Our starting design is a nanobody set against the protein component of ribonuclease P from Bacteroidota.

The target's sequence: MTSRATFKRKEKLKSRKTIQKLFNEGKSFSNFPIKAIYLPVEKQDFALKAGFAVSSKNFKKAVERNRVKRLMRESYRVQKNYLSEQLISTGQQLVVFFIYTSKELPDYHQVFQQMQIVLERIGKAIAAK

The starting nanobody: QVQLVESGGGLVQAGDSLRLSCAASGRTFDAEPMGWFRQALGKEREFVAVINAFVGLTYYTDSVKGRFTISRDNAKNTVYLQMNSLKPEDTAVYYCARSDSGSLRGHDKESTYDYWGQGTQVTVSS

Every structure and outcome here is computed, and none has been measured. Numbering runs sequentially along each chain, without an antibody scheme.

All three binder loops reach the target. In CDR1, Phe29 rests against the target's Ser55 and Ile99, and Glu32 forms a salt bridge with its Lys35. In CDR2, Phe54 lies against the target's Phe23, Ala53 and Phe97, while Val55, Leu57 and Tyr59 follow the helix that carries Phe23. CDR3 makes hydrogen bonds to the target's backbone from Phe23 to Gly26.

Each variant makes one mutation in the best binder so far, which we call the incumbent, and is judged against it.

## Variant 1: Position 103

We begin with lysine in place of Ser103, and predicted binding is sharply reduced. The serine hydrogen-bonds to the backbone of the target's Phe23 and Gly26. With lysine, the binder cannot be placed reliably, so we can only infer that a long, charged side chain is too much for this spot.

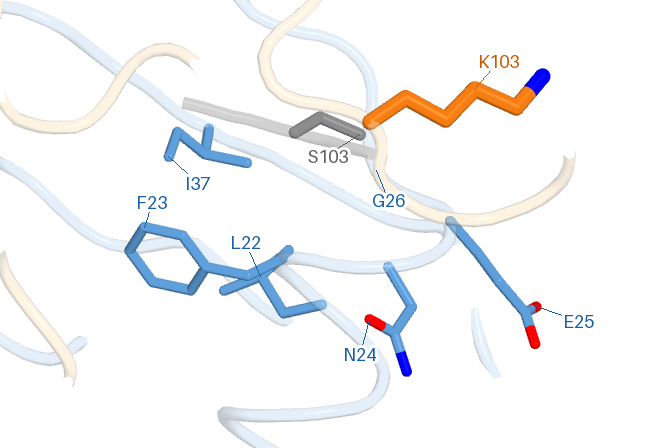
Lysine (orange) in place of Ser103 (gray), with target residues in blue, including Phe23, Gly26 and Ile37. Only one of the repeated predictions is pictured each time, with dashes for its possible hydrogen bonds; a bond that most other predictions lack is treated as absent in the text.

## Variant 2: Position 27

Glutamine in place of Arg27 leaves predicted binding essentially unchanged. In CDR1, the arginine hydrogen-bonds to the backbone of the target's Thr101 and leans on its Lys103. Glutamine only grazes both, which suggests that these contacts contribute little. The incumbent stays.

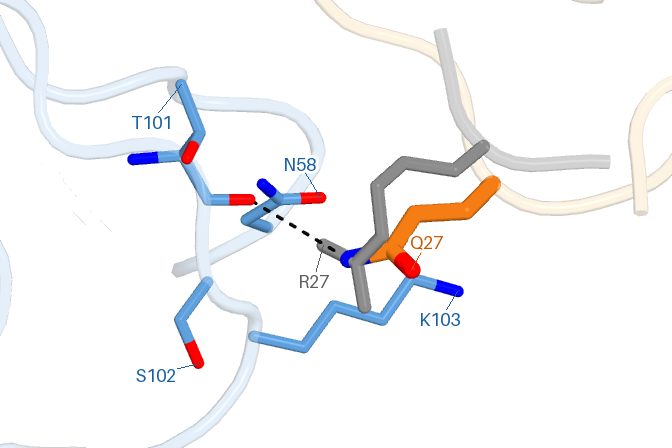
Glutamine in place of Arg27, near the target's Thr101 and Lys103.

## Variant 3: Position 55

With leucine in place of Val55, the prediction comes out about level. Leucine keeps valine's contact with the target's Phe23 and reaches its Ile19, but the backbone hydrogen bond to its Gln20 disappears. Contacts also shift in the other two loops. The gains and losses may simply cancel, and we keep valine.

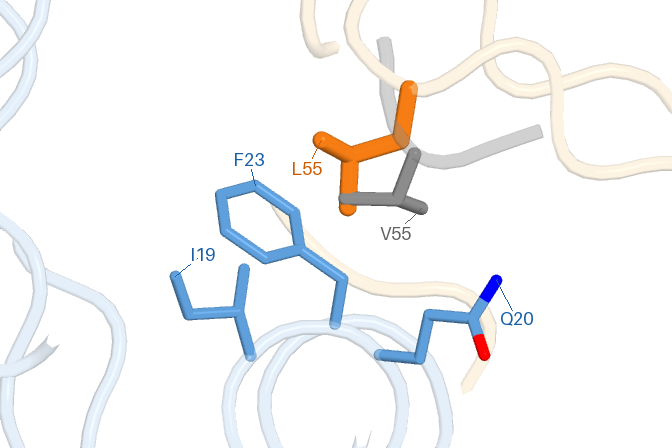
Leucine in place of Val55, beside the target's Ile19, Gln20 and Phe23.

## Variant 4: Position 55

Isoleucine in place of Val55 is expected to make little difference. It makes the same trade on the target as leucine, holding Phe23, gaining Ile19 and losing the bond to Gln20. This stretch of helix seems to accept several aliphatic shapes, and valine remains.

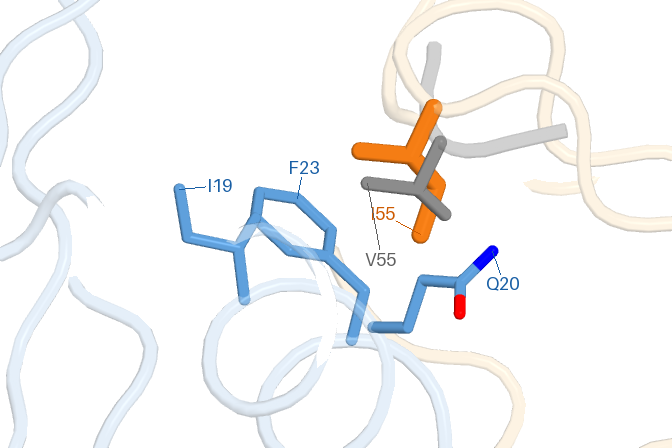
Isoleucine in place of Val55, beside the target's Ile19, Gln20 and Phe23.

## Variant 5: Position 103

Histidine in place of Ser103 comes out far behind in the prediction. There is no trustworthy arrangement to compare with serine's hydrogen bonds to the target backbone. Still, a ring and a flexible chain have now both fared badly, so the likely requirement is a small polar side chain.

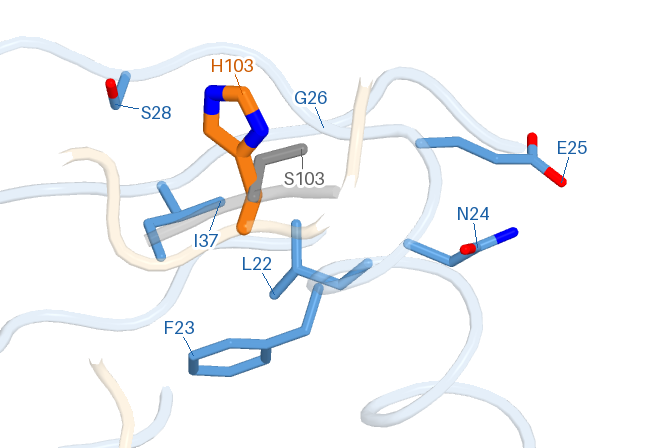
Histidine in place of Ser103, near the target's Phe23, Gly26 and Ser28.

## Variant 6: Position 54

Next is isoleucine in place of Phe54, which is expected to hurt a great deal. The original ring covers a hydrophobic patch formed by the target's Phe23, Ala53 and Phe97. The variant's placement is too uncertain to read contacts from, but a shorter, branched side chain probably cannot cover the same surface.

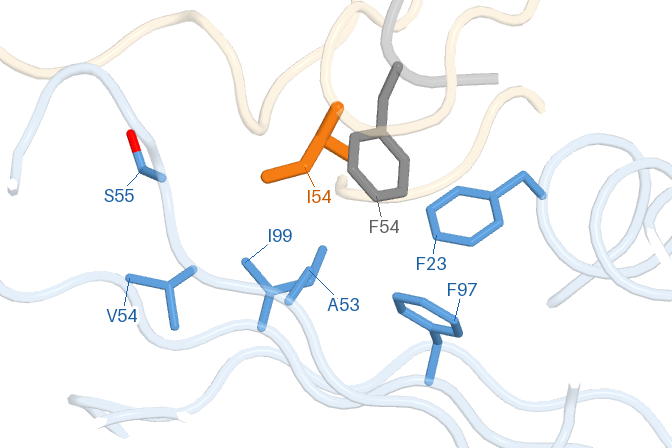
Isoleucine in place of Phe54, with the target's Phe23, Ala53 and Phe97.

## Variant 7: Position 30

With glutamate in place of Asp30, predicted binding is about the same. The aspartate only brushes the target's Lys57, whereas glutamate, one carbon longer, hydrogen-bonds to its Ser55. Such a bond may do little more than replace one to water. The mutation is not carried forward.

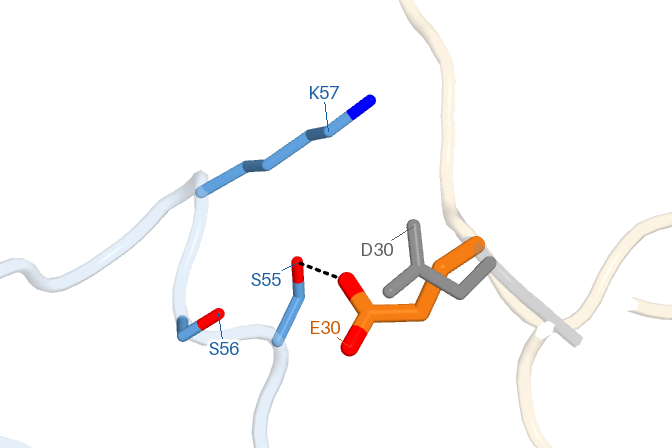
Glutamate in place of Asp30, near the target's Ser55, Ser56 and Lys57.

## Variant 8: Position 102

Tryptophan in place of Gly102 reduces predicted binding. This CDR3 glycine makes only glancing contact with the target's Phe23, Ser28, Lys35 and Ile37. Tryptophan presses against Phe23, Lys35 and Ile99, but the binder's neighbouring Ser103 loses its hydrogen bond to the Phe23 backbone. Perhaps the large, rigid ring fits only by straining the loop.

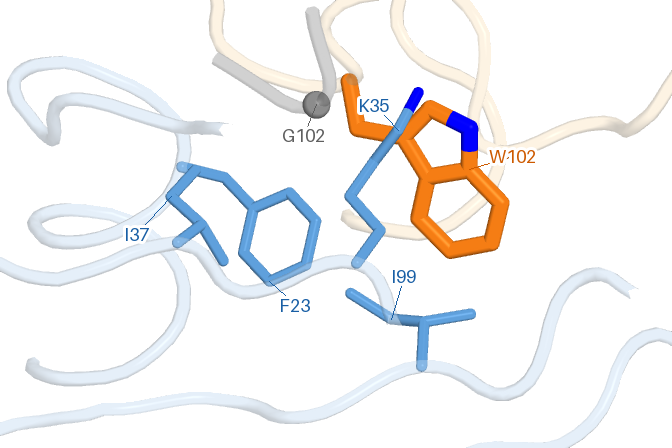
Tryptophan in place of Gly102, among the target's Phe23, Lys35, Ile37 and Ile99.

## Variant 9: Position 29

Aspartate in place of Phe29 improves predicted binding. Where phenylalanine lies against the target's Ser55 and Ile99, aspartate touches Ile99 and Thr101 and forms a salt bridge with Lys35. Elsewhere, the binder's Asp30 gains a hydrogen bond to the target's Ser55, and the binder's Ser101 loses one to the target's Ser28. A small acid plausibly suits these polar, positively charged surroundings better than a ring does. This variant becomes the incumbent.

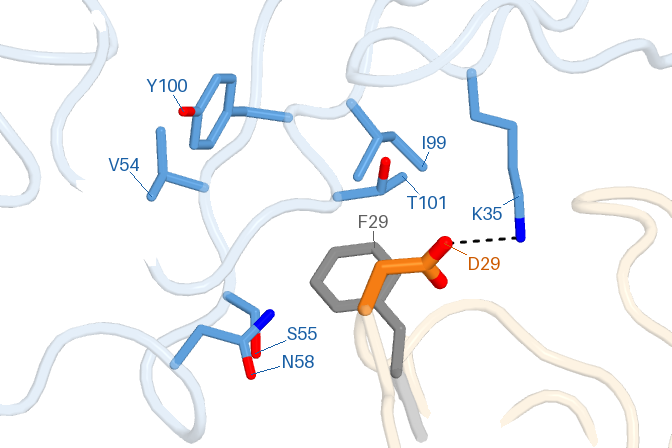
Aspartate in place of Phe29, near the target's Lys35, Ser55, Ile99 and Thr101.

## Variant 10: Position 57

Phenylalanine in place of Leu57 comes out behind the new incumbent in the prediction. Leucine sits against the target's Gln20 and Asn24, while the ring meets Gln20 and Phe23. The binder's Ser103 also loses its hydrogen bond to the Phe23 backbone, so the added bulk may disturb how the loops share this helix.

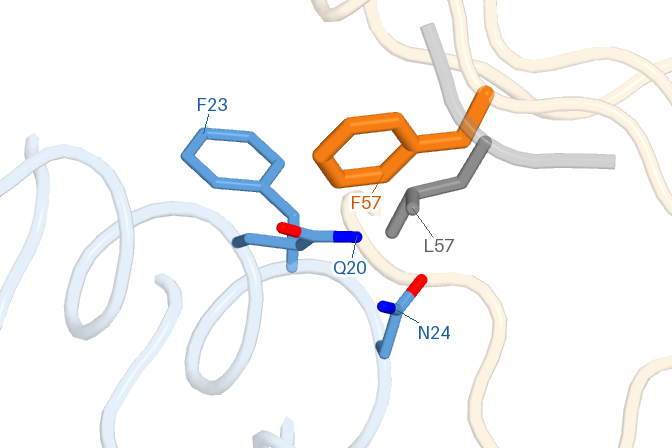
Phenylalanine in place of Leu57, beside the target's Gln20, Phe23 and Asn24.

## Variant 11: Position 55

With histidine in place of Val55, predicted binding is reduced. Histidine still touches the target's Phe23 but gives up the backbone hydrogen bond to its Gln20. Leucine and isoleucine lose that bond too, without a net penalty, so the difference may be that histidine is more polar and gains no compensating contact with the target's Ile19.

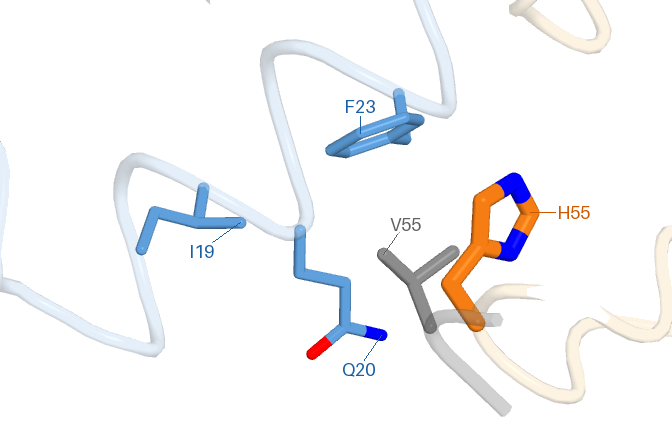
Histidine in place of Val55, beside the target's Ile19, Gln20 and Phe23.

## Variant 12: Position 54

Leucine in place of Phe54 is expected to hurt. On the target, it keeps Ala53 and picks up Ile99, but loses both aromatic partners, Phe23 and Phe97. Taken with the isoleucine result, this suggests that being hydrophobic is not enough here, and that the ring's reach and flat face matter.

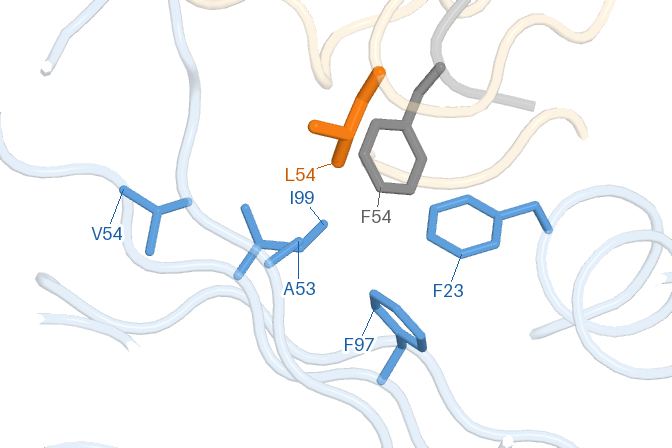
Leucine in place of Phe54, with the target's Phe23, Ala53, Phe97 and Ile99.

## Variant 13: Position 102

Leucine in place of Gly102 comes out ahead in the prediction. In the incumbent, the glycine makes a backbone hydrogen bond to the target's Ser28. Leucine preserves it and settles against the target's Phe23, Lys35, Ile37 and Ile99. It seems to fill a largely hydrophobic hollow for which tryptophan is too bulky, although that variant lacks Asp29, so the comparison is imperfect.

Notice that the binder's Asp29 now loses its salt bridge to Lys35, along with its contacts to the target's Ile99 and Thr101. Even so, this variant becomes the incumbent, carrying both Asp29 and Leu102.

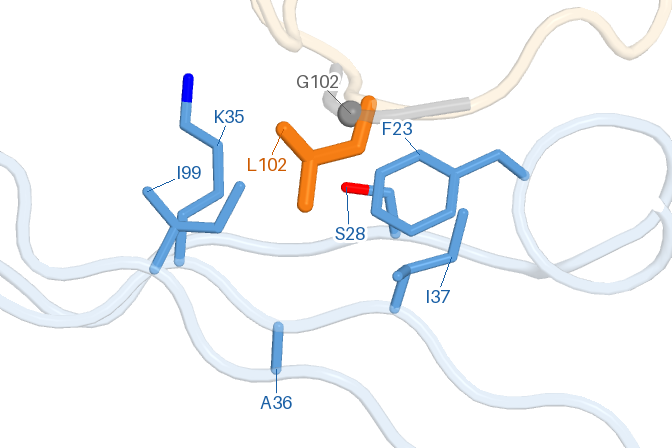
Leucine in place of Gly102, among the target's Phe23, Ser28, Lys35, Ile37 and Ile99.

## Variant 14: Position 57

For isoleucine in place of Leu57, predicted binding is effectively unchanged. In this incumbent, leucine rests only on the target's Gln20, and isoleucine adds its Asn24. The position appears to tolerate a similar aliphatic side chain more readily than an aromatic one. We keep leucine.

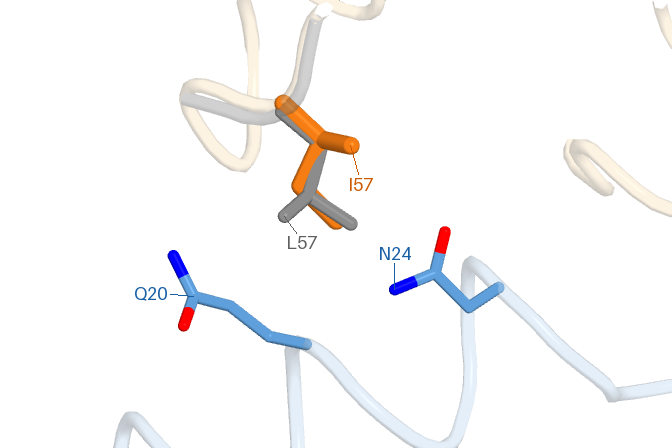
Isoleucine in place of Leu57, beside the target's Gln20 and Asn24.

## Variant 15: Position 104

Tyrosine in place of Leu104 greatly reduces predicted binding. Both residues make a main-chain hydrogen bond with the backbone of the target's Phe23, and tyrosine adds contact with its Asn24. These contacts do not explain so large a drop.

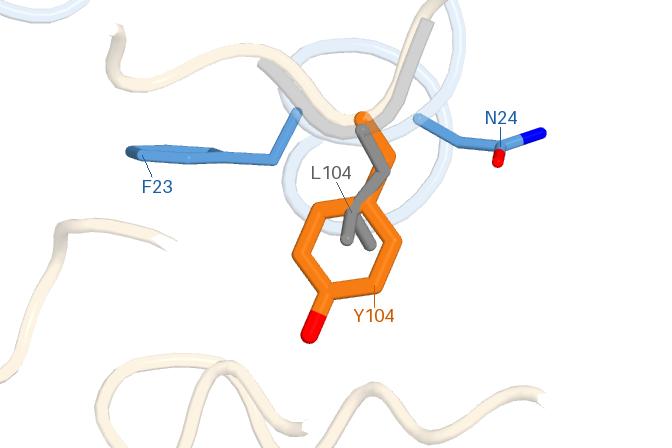
Tyrosine in place of Leu104, next to the target's Phe23 and Asn24.

## Variant 16: Position 28

Glutamate in place of Thr28 roughly ties with the incumbent in the prediction. Threonine hardly reaches the target's Ser55 and Lys57, while glutamate gains a backbone hydrogen bond with the first and lies against the second. No salt bridge appears despite the opposite charges, which may be why so little changes. Threonine stays.

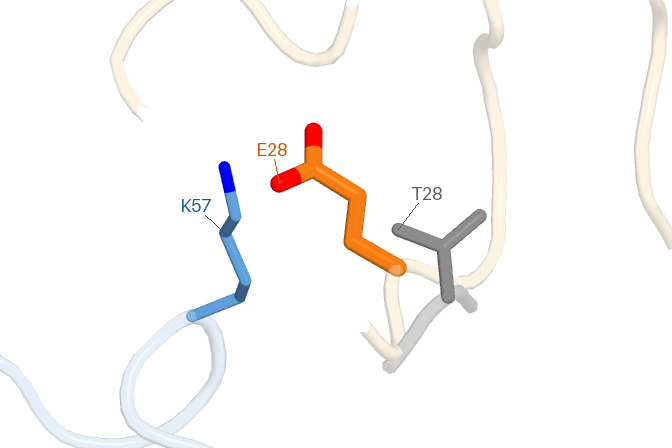
Glutamate in place of Thr28, next to the target's Lys57.

## The resulting design

The best design overall is variant 13, with aspartate in place of Phe29 and leucine in place of Gly102. It comes out far ahead of the start in the prediction, and its interface is modelled with confidence.

Its sequence: QVQLVESGGGLVQAGDSLRLSCAASGRTDDAEPMGWFRQALGKEREFVAVINAFVGLTYYTDSVKGRFTISRDNAKNTVYLQMNSLKPEDTAVYYCARSDSLSLRGHDKESTYDYWGQGTQVTVSS

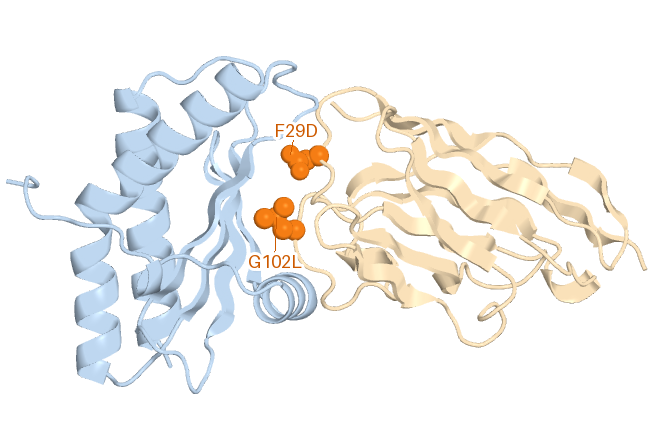
The whole final complex, with the target in pale blue, the binder in pale orange, and the Asp29 and Leu102 side chains as orange spheres.

So what does this target want? The predictions favor hydrophobic cover around its Phe23, supplied by phenylalanine at binder position 54 and a medium-sized aliphatic side chain, leucine, at 102. Along the target's helix, they favor aliphatic residues at binder positions 55 and 57, with some freedom of shape.

Around that core, they favor polar partners: a small serine at 103 against the target's backbone, and aspartate at 29. That aspartate ends up hydrogen-bonded to the target's Ser55, leaving the salt bridge with Lys35 to the binder's Glu32. The binder's Tyr59 and Arg105 also keep their hydrogen bonds to the target's Asn24, though like Glu32 they go untested.

The predictions argue against larger side chains at 103, aliphatic replacements at 54, histidine at 55, phenylalanine at 57, tryptophan at 102 and tyrosine at 104. Added contacts alone do not promise improved predicted binding: the size and chemistry of each side chain have to suit the surface it meets.